User: The target is an anti-sigma factor antagonist from Actinokineospora, and the binder is a 91-residue minibinder.

Target: MNNEPVTATVERGEGRVVVRVSGEVDMATAPVLAEALDRAFTGGDPARVVVDLTGVSFFASSGLALLAQTSARARDTDTDVVVVVAPGGPTERAITVTSMDRSIRVVHDLAGATSDSA

Starting design: SPDLRFVEDFILLVSPIKQSPAGLLNAIRVNKDWARSFLETLKEYETGYKRRRREGPGDPAARAGLERIREEGMLEDLERFIASVEAVLAA

In silico complex, binder last:
């Protein structure tokens, strides 16, 4: 039951919005993520949007194009965007190989919050 | 091996360019900061491939990967894409 559709959920709280994605991001499913990101930016004028891609099992060029567009939109709206990826996963590898991590902040593993647990 | 990792990353980089360049070119048009970083990376892979082709890495898996890149025309795909990115950024 849990693995039938690609899901992208939008959760709001305390000046931030979390967009949580599960499944495979490809040409057929990218519109689901695009719609969720649009809702995240247009609702409530958040100071931060977190894009949690740790549940993504496949991340194609359409996902990279969405991240590039999201980075540009974040700059245009003065919104802080952070992308969360599983270390060593397909999403992290696609982002680092294309240098997307130079244009959008990328962190590992939300549950492990490595920057705060020092 | 570092040479094998390079080959794997080259294929990862160029495969989506080969499959669907138009979507990436549209993203380049809307995000110039990323596009300039991406262009630098594309050129680094072009240079790195050419150097490894000349020098011939000792690792047999890396050599096989370099031959696969050549056989599939991936350097040509990369160079055409670099030219397209440069044209977009110059406009």
């Amino acid at each position: 039951m849990n693995n039938e559709p690609v899901t992208a959920t939008v959760e709001r709280g305390e000046g931030r919005v979390v967009v949580r994605v599960s499944g495979e991001v490809d040409m057929a499913t990218a519109p689901v993520l695009a719609e969720a990101l649009d809702r995240a930016f247009t609702g409530g004028d958040p100071a931060r949007v977190v894009v949690d891609l740790t549940g993504v099992s496949f991340f194609a060029s359409s996902g990279l194009a969405l991240l590039a567009q999201t980075s540009a939109r974040a700059r245009d709206t003065d919104t802080d965007v952070v992308v969360v990826v599983a270390p060593g996963g397909p999403t992290e590898r696609a982002i680092t190989v294309t240098s997307m991590d130079r244009s959008i902040r990328v962190v590992h593993d939300l549950a492990g919050a490595t920057s705060d647990s020092a | 091996s570092p040479d094998l990792r390079f080959v794997e990353d080259f294929i990862l980089l160029v495969s989506p360019i080969k499959q669907s360049p138009a979507g990436l070119l549209n993203a380049i048009r809307v995000n110039k900061d990323w596009a300039r970083s991406f262009l630098e990376t594309l050129k680094e892979y072009e240079t790195g491939y050419k150097r490894r082709r000349r020098e011939g890495p000792g690792d047999p898996a890396a050599r096989a990967g370099l031959e696969r890149i050549r056989e599939e025309g991936m350097l040509e795909d990369l160079e055409r894409f670099i030219a397209s990115v440069e044209a977009v950024l110059a406009a």

How does the binder sit?

Model: Structures and outcomes here are all computed, not measured. On binder helix 1, Glu8 and Asp9 form salt bridges with target Arg93, while Leu12, Leu13 and Pro16 rest against target Arg93, Val97/Thr98 and Ser61, respectively. Ala27 on helix 2 meets target Ala65, and loop residue Asn31 hydrogen-bonds to target Ala68 and Ser71.

On binder helix 3, Trp34 lies against target Ala68, Met100 and Ser103, and Phe38 against target Thr98. Glu40 pairs with target Arg102, and Thr41 hydrogen-bonds to target Ser99.

User: Does Asp33→Val + Trp34→Tyr impair binding?

Model: No; predicted binding is left intact. Binder Asp33 only grazes target Arg75 and Ser103, whereas valine rests on that arginine. Tyrosine keeps the tryptophan's packing and its hydrogen bond to the target Thr98 backbone, though the backbone bond to target Ser103 goes. Another aromatic ring apparently serves here. The starting design remains the current lead.

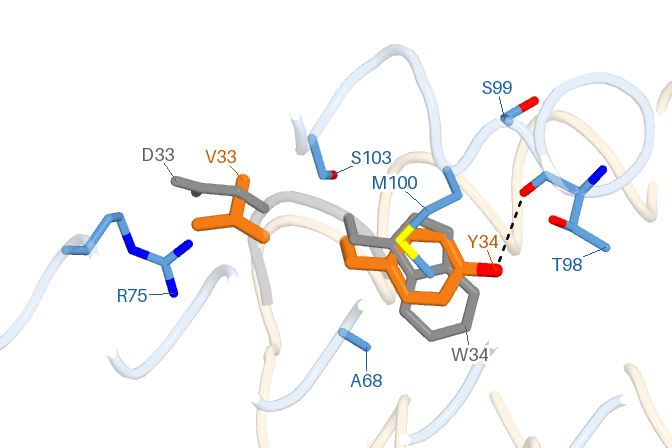
Trp34→Tyr and Asp33→Val near target Ala68, Arg75, Thr98 and Met100, with old side chains gray, new ones orange and target residues blue. Here and below, any dashes link polar atoms that lie close in one sampled model; a bond that most other predictions lack is treated as absent in the text.

User: Verdict on Val30→Phe + Trp34→Ser?

Model: Strongly detrimental, by prediction. Val30 on binder helix 2 starts out brushing target Gln69 and Ala72, but the variant cannot be placed reliably, so its contacts are unknown. Serine removes a broad packing surface and phenylalanine may crowd the target; either could be responsible.

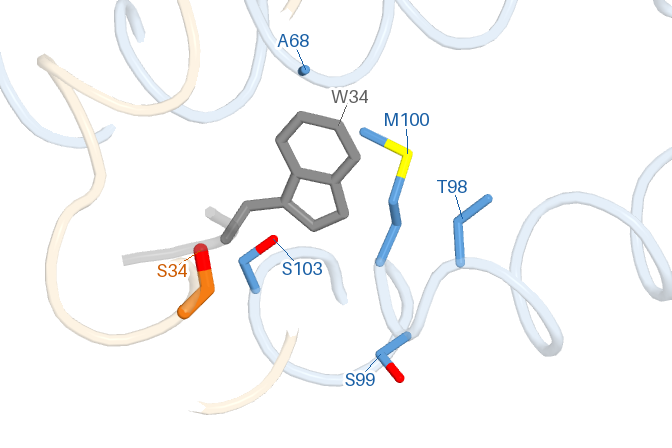
Trp34→Ser near target Ala68, Thr98, Met100 and Ser103.

User: Is Ile28→Ala + Ser37→His tolerated without loss of affinity?

Model: Yes, and predicted affinity even improves. Ser37 on binder helix 3 hardly reaches target Ser99 and Arg102, whereas histidine lies against the arginine. Binder Asp33 also gains a hydrogen bond to target Ser103. Position 28 on helix 2 makes no lasting contact either way, so the ring's reach is the likelier explanation, though the trial does not isolate it. Both substitutions enter the current lead.

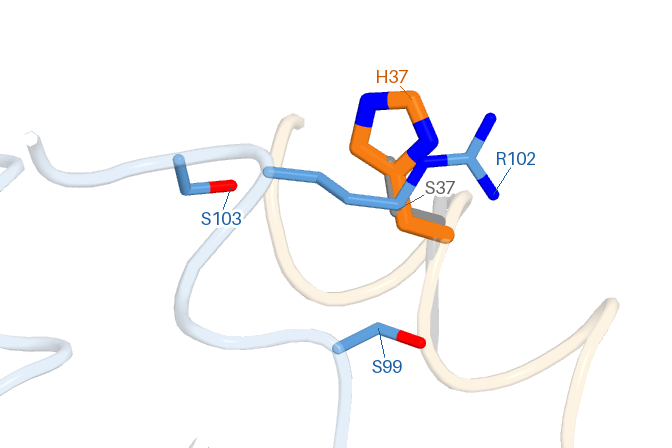
Ser37→His near target Ser99, Arg102 and Ser103.

User: I'm thinking about Leu13→Val + Asp33→Glu. Worth it?

Model: Not for binding; no change is expected. The shorter valine keeps target Val97 but loses target Thr98. Glutamate trades the hydrogen bond to target Ser103 for a salt bridge with target Arg75. These changes may be minor or may cancel, and neither is kept.

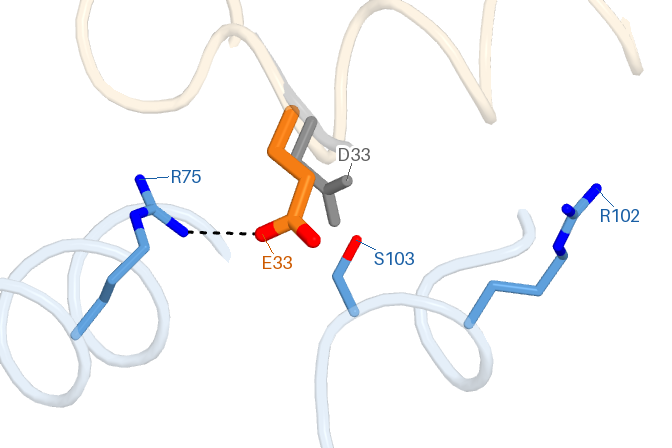
Asp33→Glu near target Arg75, Arg102 and Ser103.

User: Assess whether Asp9→Tyr + Glu40→Asp is likely to gain or lose affinity.

Model: It is predicted to lose affinity. Tyrosine gives up the salt bridge with target Arg93 and only skims target Val97. Aspartate keeps the charge at binder position 40 but seems too short to hold target Arg102. Losing both charge pairs together plausibly explains the drop.

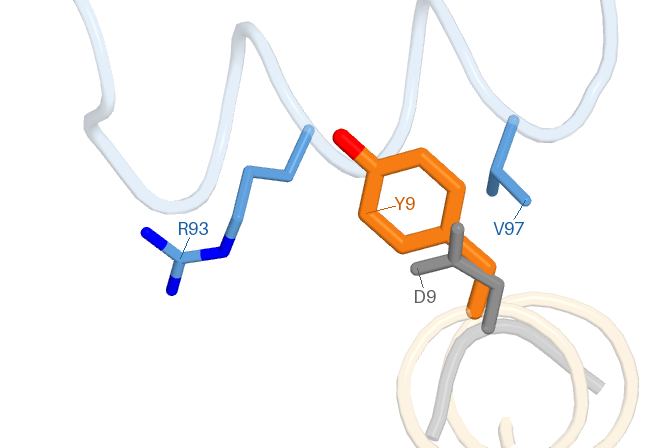
Asp9→Tyr near target Arg93 and Val97.

User: Is it true that Leu13→Glu would leave binding unaffected?

Model: No, predicted binding drops. Leucine covers target Val97 and Thr98, while glutamate finds no stable partner. Binder Ser20 gains a backbone hydrogen bond to target Ser61, but binder Asp33 loses its bond to target Ser103. Since valine is tolerated in its paired trial, the trouble is probably a charge facing a largely nonpolar patch.

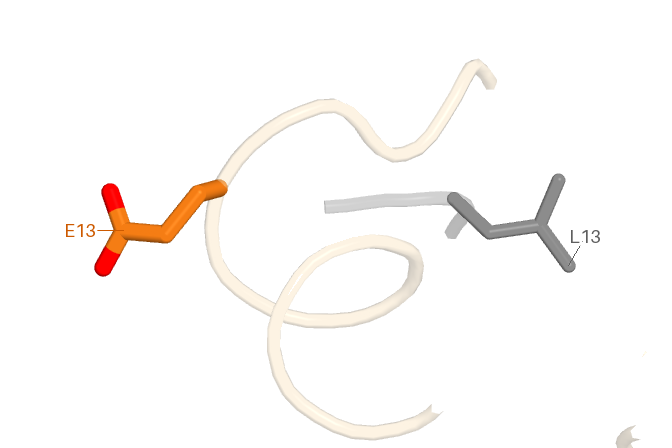
Leu13→Glu, with the old binder laid onto the new pose.

User: Does Thr41→Asn + Phe81→Met impair binding?

Model: No, it improves modelled binding. Binder position 41 exchanges its hydrogen bond to target Ser99 for one to the target Val97 backbone, perhaps because the amide reaches farther. Binder Pro16 gains contact with target Leu64, and binder Gln19 bonds to the target Ser61 backbone, although Trp34 leaves target Ala68. Position 81, on binder helix 5, has no persistent target contact, but an indirect effect is possible. Both substitutions join the current lead.

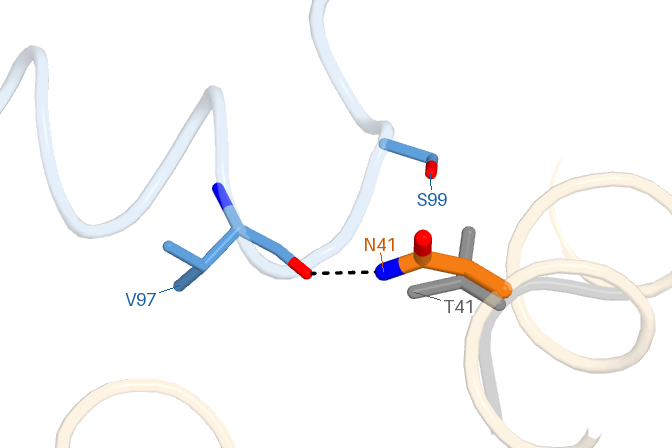
Thr41→Asn near target Val97 and Ser99.

User: Verdict on Ala27→His?

Model: Detrimental, with a large predicted loss. Alanine sits against target Ala65. Histidine instead reaches target Ala68, Met100 and Ser103, hydrogen-bonding to the serine, and the binder shifts. Helix 1 picks up contacts, but binder Gln19 and Leu24 lose their hold on target Ser61, and binder Val30 leaves target Gln69. The ring seems too large for the original fit.

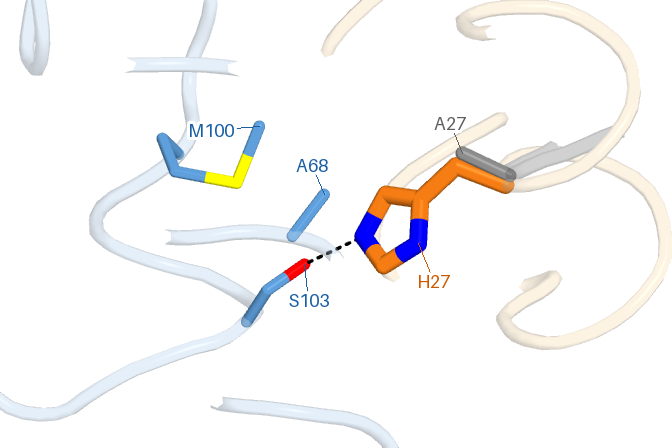
Ala27→His near target Ala68, Met100 and Ser103, with the old binder laid onto the new pose.

User: Is Gln19→Phe + Trp34→Tyr tolerated without loss of affinity?

Model: No, predicted affinity falls sharply. Phenylalanine on helix 1 cannot make glutamine's hydrogen bond to the target Ser61 backbone, and binder Pro16 loses target Leu64. Tyrosine again preserves most of the tryptophan's contacts. Its earlier tolerance points toward position 19 as the cause, though that comparison involves a different design.

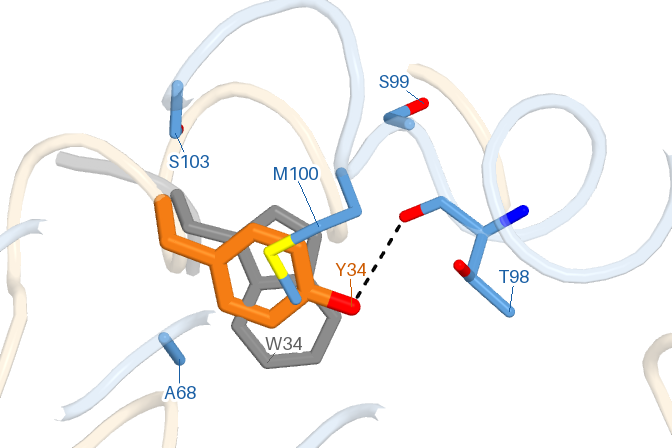
Trp34→Tyr near target Ala68, Thr98, Met100 and Ser103.

User: I'm considering Leu12→His. Worth it?

Model: Not for binding, which is expected to hold level. Like leucine, histidine lies against target Arg93 and Val97, and it adds a hydrogen bond to the arginine. That bond may only repay the cost of taking a polar ring out of water. Leucine stays.

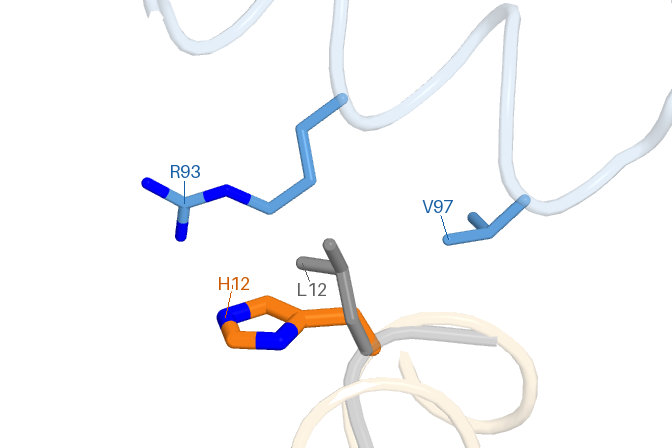
Leu12→His near target Arg93 and Val97.

User: Is Leu24→Ser + Asp33→Tyr likely to gain or lose affinity?

Model: A heavy loss is predicted. In the current lead, Leu24 on helix 2 touches target Ser61, and Asp33 bonds to target Ser103. The variant has no dependable bound arrangement to explain the result. Lost leucine packing and excess bulk at position 33 are both candidates.

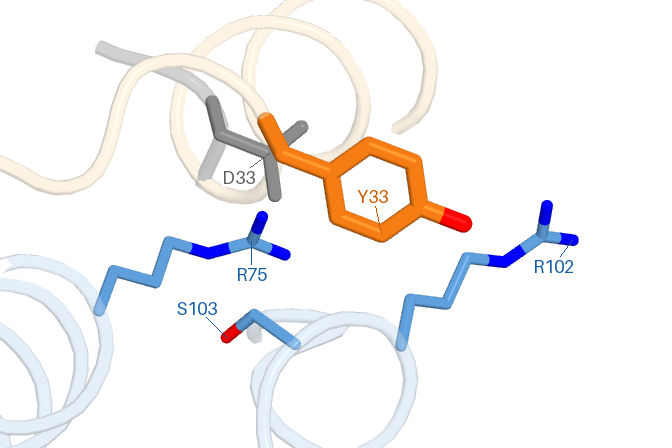
Asp33→Tyr near target Arg75, Arg102 and Ser103.

User: Would Phe38→Asn leave binding unaffected?

Model: No, computed binding drops steeply. Phenylalanine rests on target Thr98, and with asparagine the binder's placement becomes uncertain. A small polar amide probably cannot replace the ring's nonpolar surface, which might also support the binder's own fold.

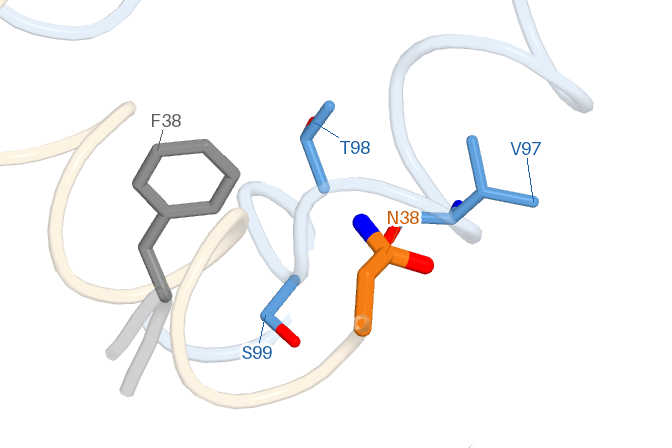
Phe38→Asn near target Val97, Thr98 and Ser99, with the variant laid onto the earlier design's pose.

User: Does Pro16→Leu impair binding?

Model: No, it greatly improves predicted binding. Proline touches target Ser61 and Leu64. Leucine keeps both, extends to target Ala60 and Ala94, and adds a backbone hydrogen bond to that serine. It likely fills a nonpolar hollow, while restoring the backbone NH that proline lacks. Binder Trp34 regains target Ala68 and binder Asn41 meets target Ser99, although Leu13 loses target Thr98. This becomes the current lead.

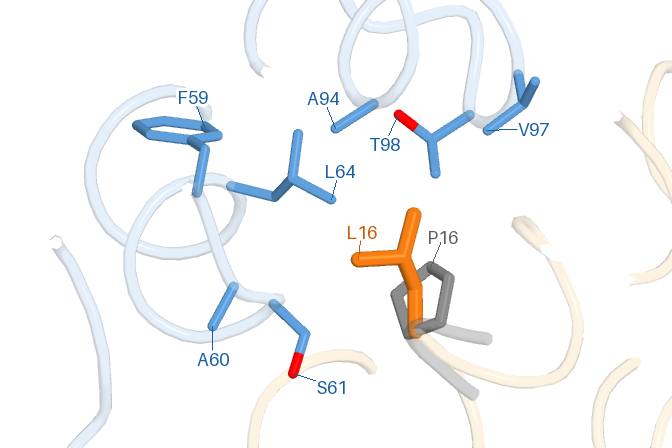
Pro16→Leu near target Ala60, Ser61, Leu64 and Ala94.

User: Verdict on Asp9→Tyr alone?

Model: Neutral, by prediction. The salt bridge with target Arg93 disappears, but tyrosine maintains packing against target Val97, which binder Tyr45 now touches too. The bridge therefore looks dispensable in this design. The earlier loss may reflect Glu40→Asp, the combination, or that older interface. Aspartate stays.

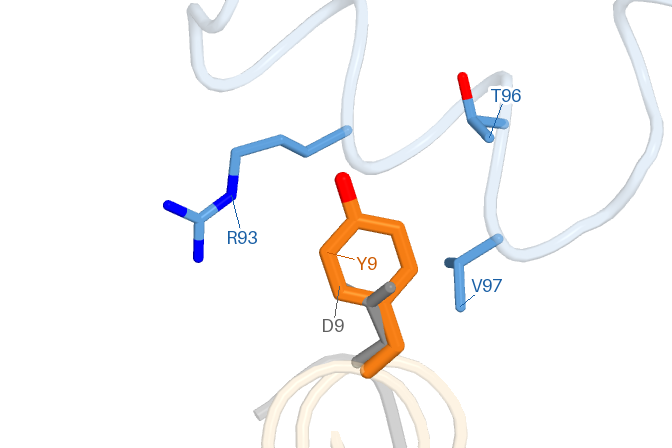
Asp9→Tyr near target Arg93, Thr96 and Val97.

User: Is Ala27→Leu + Asp33→Ala tolerated without loss of affinity?

Model: No, much of the predicted affinity is lost. Leucine touches target Ala68 as well as Ala65, but binder Leu16 and Leu24 stop packing against target Ser61, and binder Val30 loses target Gln69. Alanine at 33 also forfeits the hydrogen bond to target Ser103. The resemblance to Ala27→His suggests that bulk at 27 wedges the surfaces apart, though either substitution may contribute.

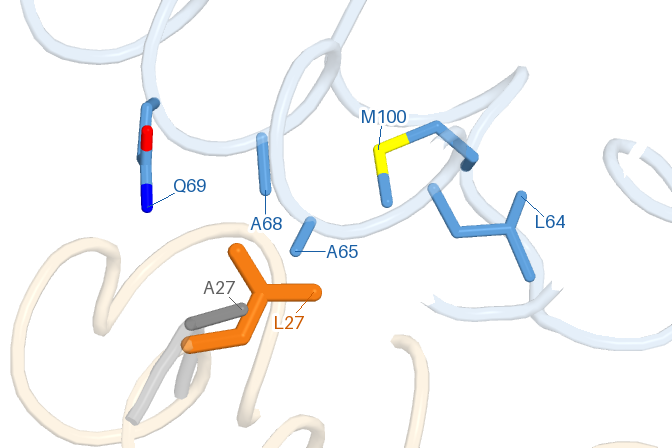
Ala27→Leu near target Leu64, Ala65, Ala68 and Gln69.

User: What about Glu40→Ile? Worth it?

Model: Not for binding; essentially no change is predicted. The salt bridge with target Arg102 goes, and isoleucine makes no consistent contact in its place. The bridge may be worth little because water competes for both charges. The current lead is unchanged.

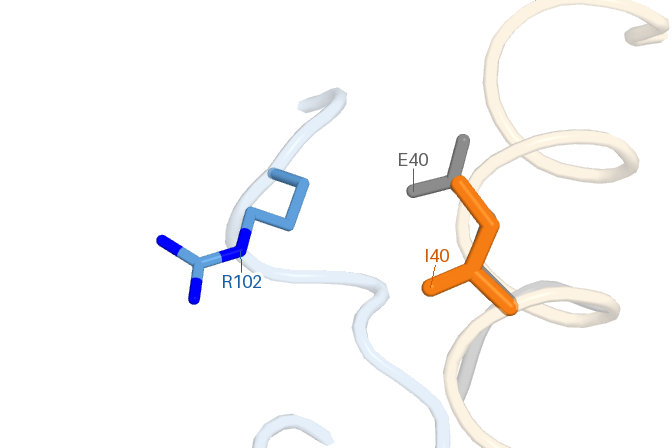
Glu40→Ile near target Arg102.

User: Which design comes out best?

Model: The one carrying Pro16→Leu + Ile28→Ala + Ser37→His + Thr41→Asn + Phe81→Met. It is predicted to bind far better than the start, with a confidently modelled interface.

Final design: SPDLRFVEDFILLVSLIKQSPAGLLNAARVNKDWARHFLENLKEYETGYKRRRREGPGDPAARAGLERIREEGMLEDLERMIASVEAVLAA

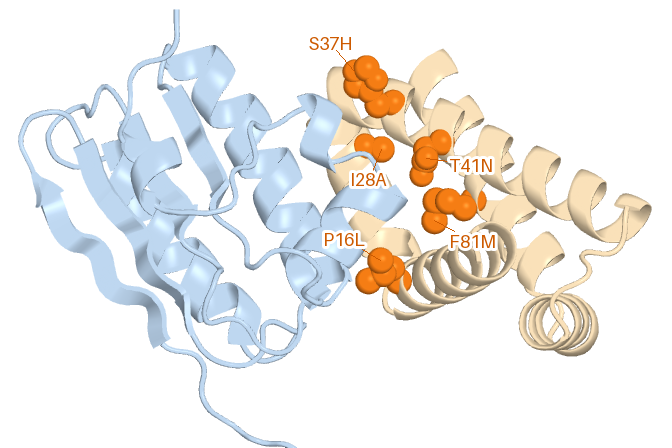
The whole final complex, with the target pale blue, the binder pale orange and side chains that differ from the start as orange spheres.

User: What does this target want from a binder?

Model: The predictions favor well-fitted nonpolar packing. The clearest cases are leucine at binder position 16 against target Ala60, Leu64 and Ala94, phenylalanine at 38 against target Thr98, a nonpolar side chain at 13 against target Val97, and a small alanine at 27 facing target Ala65.

Paired trials, less decisively, support an aromatic ring at binder position 34, histidine at 37 beside target Arg102, and amides at 19 and 41 that bond to the target backbone. Binder position 12 accepts histidine, and the salt bridges from 9 and 40 each appear expendable alone in the final design.

The predictions disfavor bulk at binder position 27, negative charge at 13 and a small polar residue at 38, and they suggest caution about removing both salt bridges together.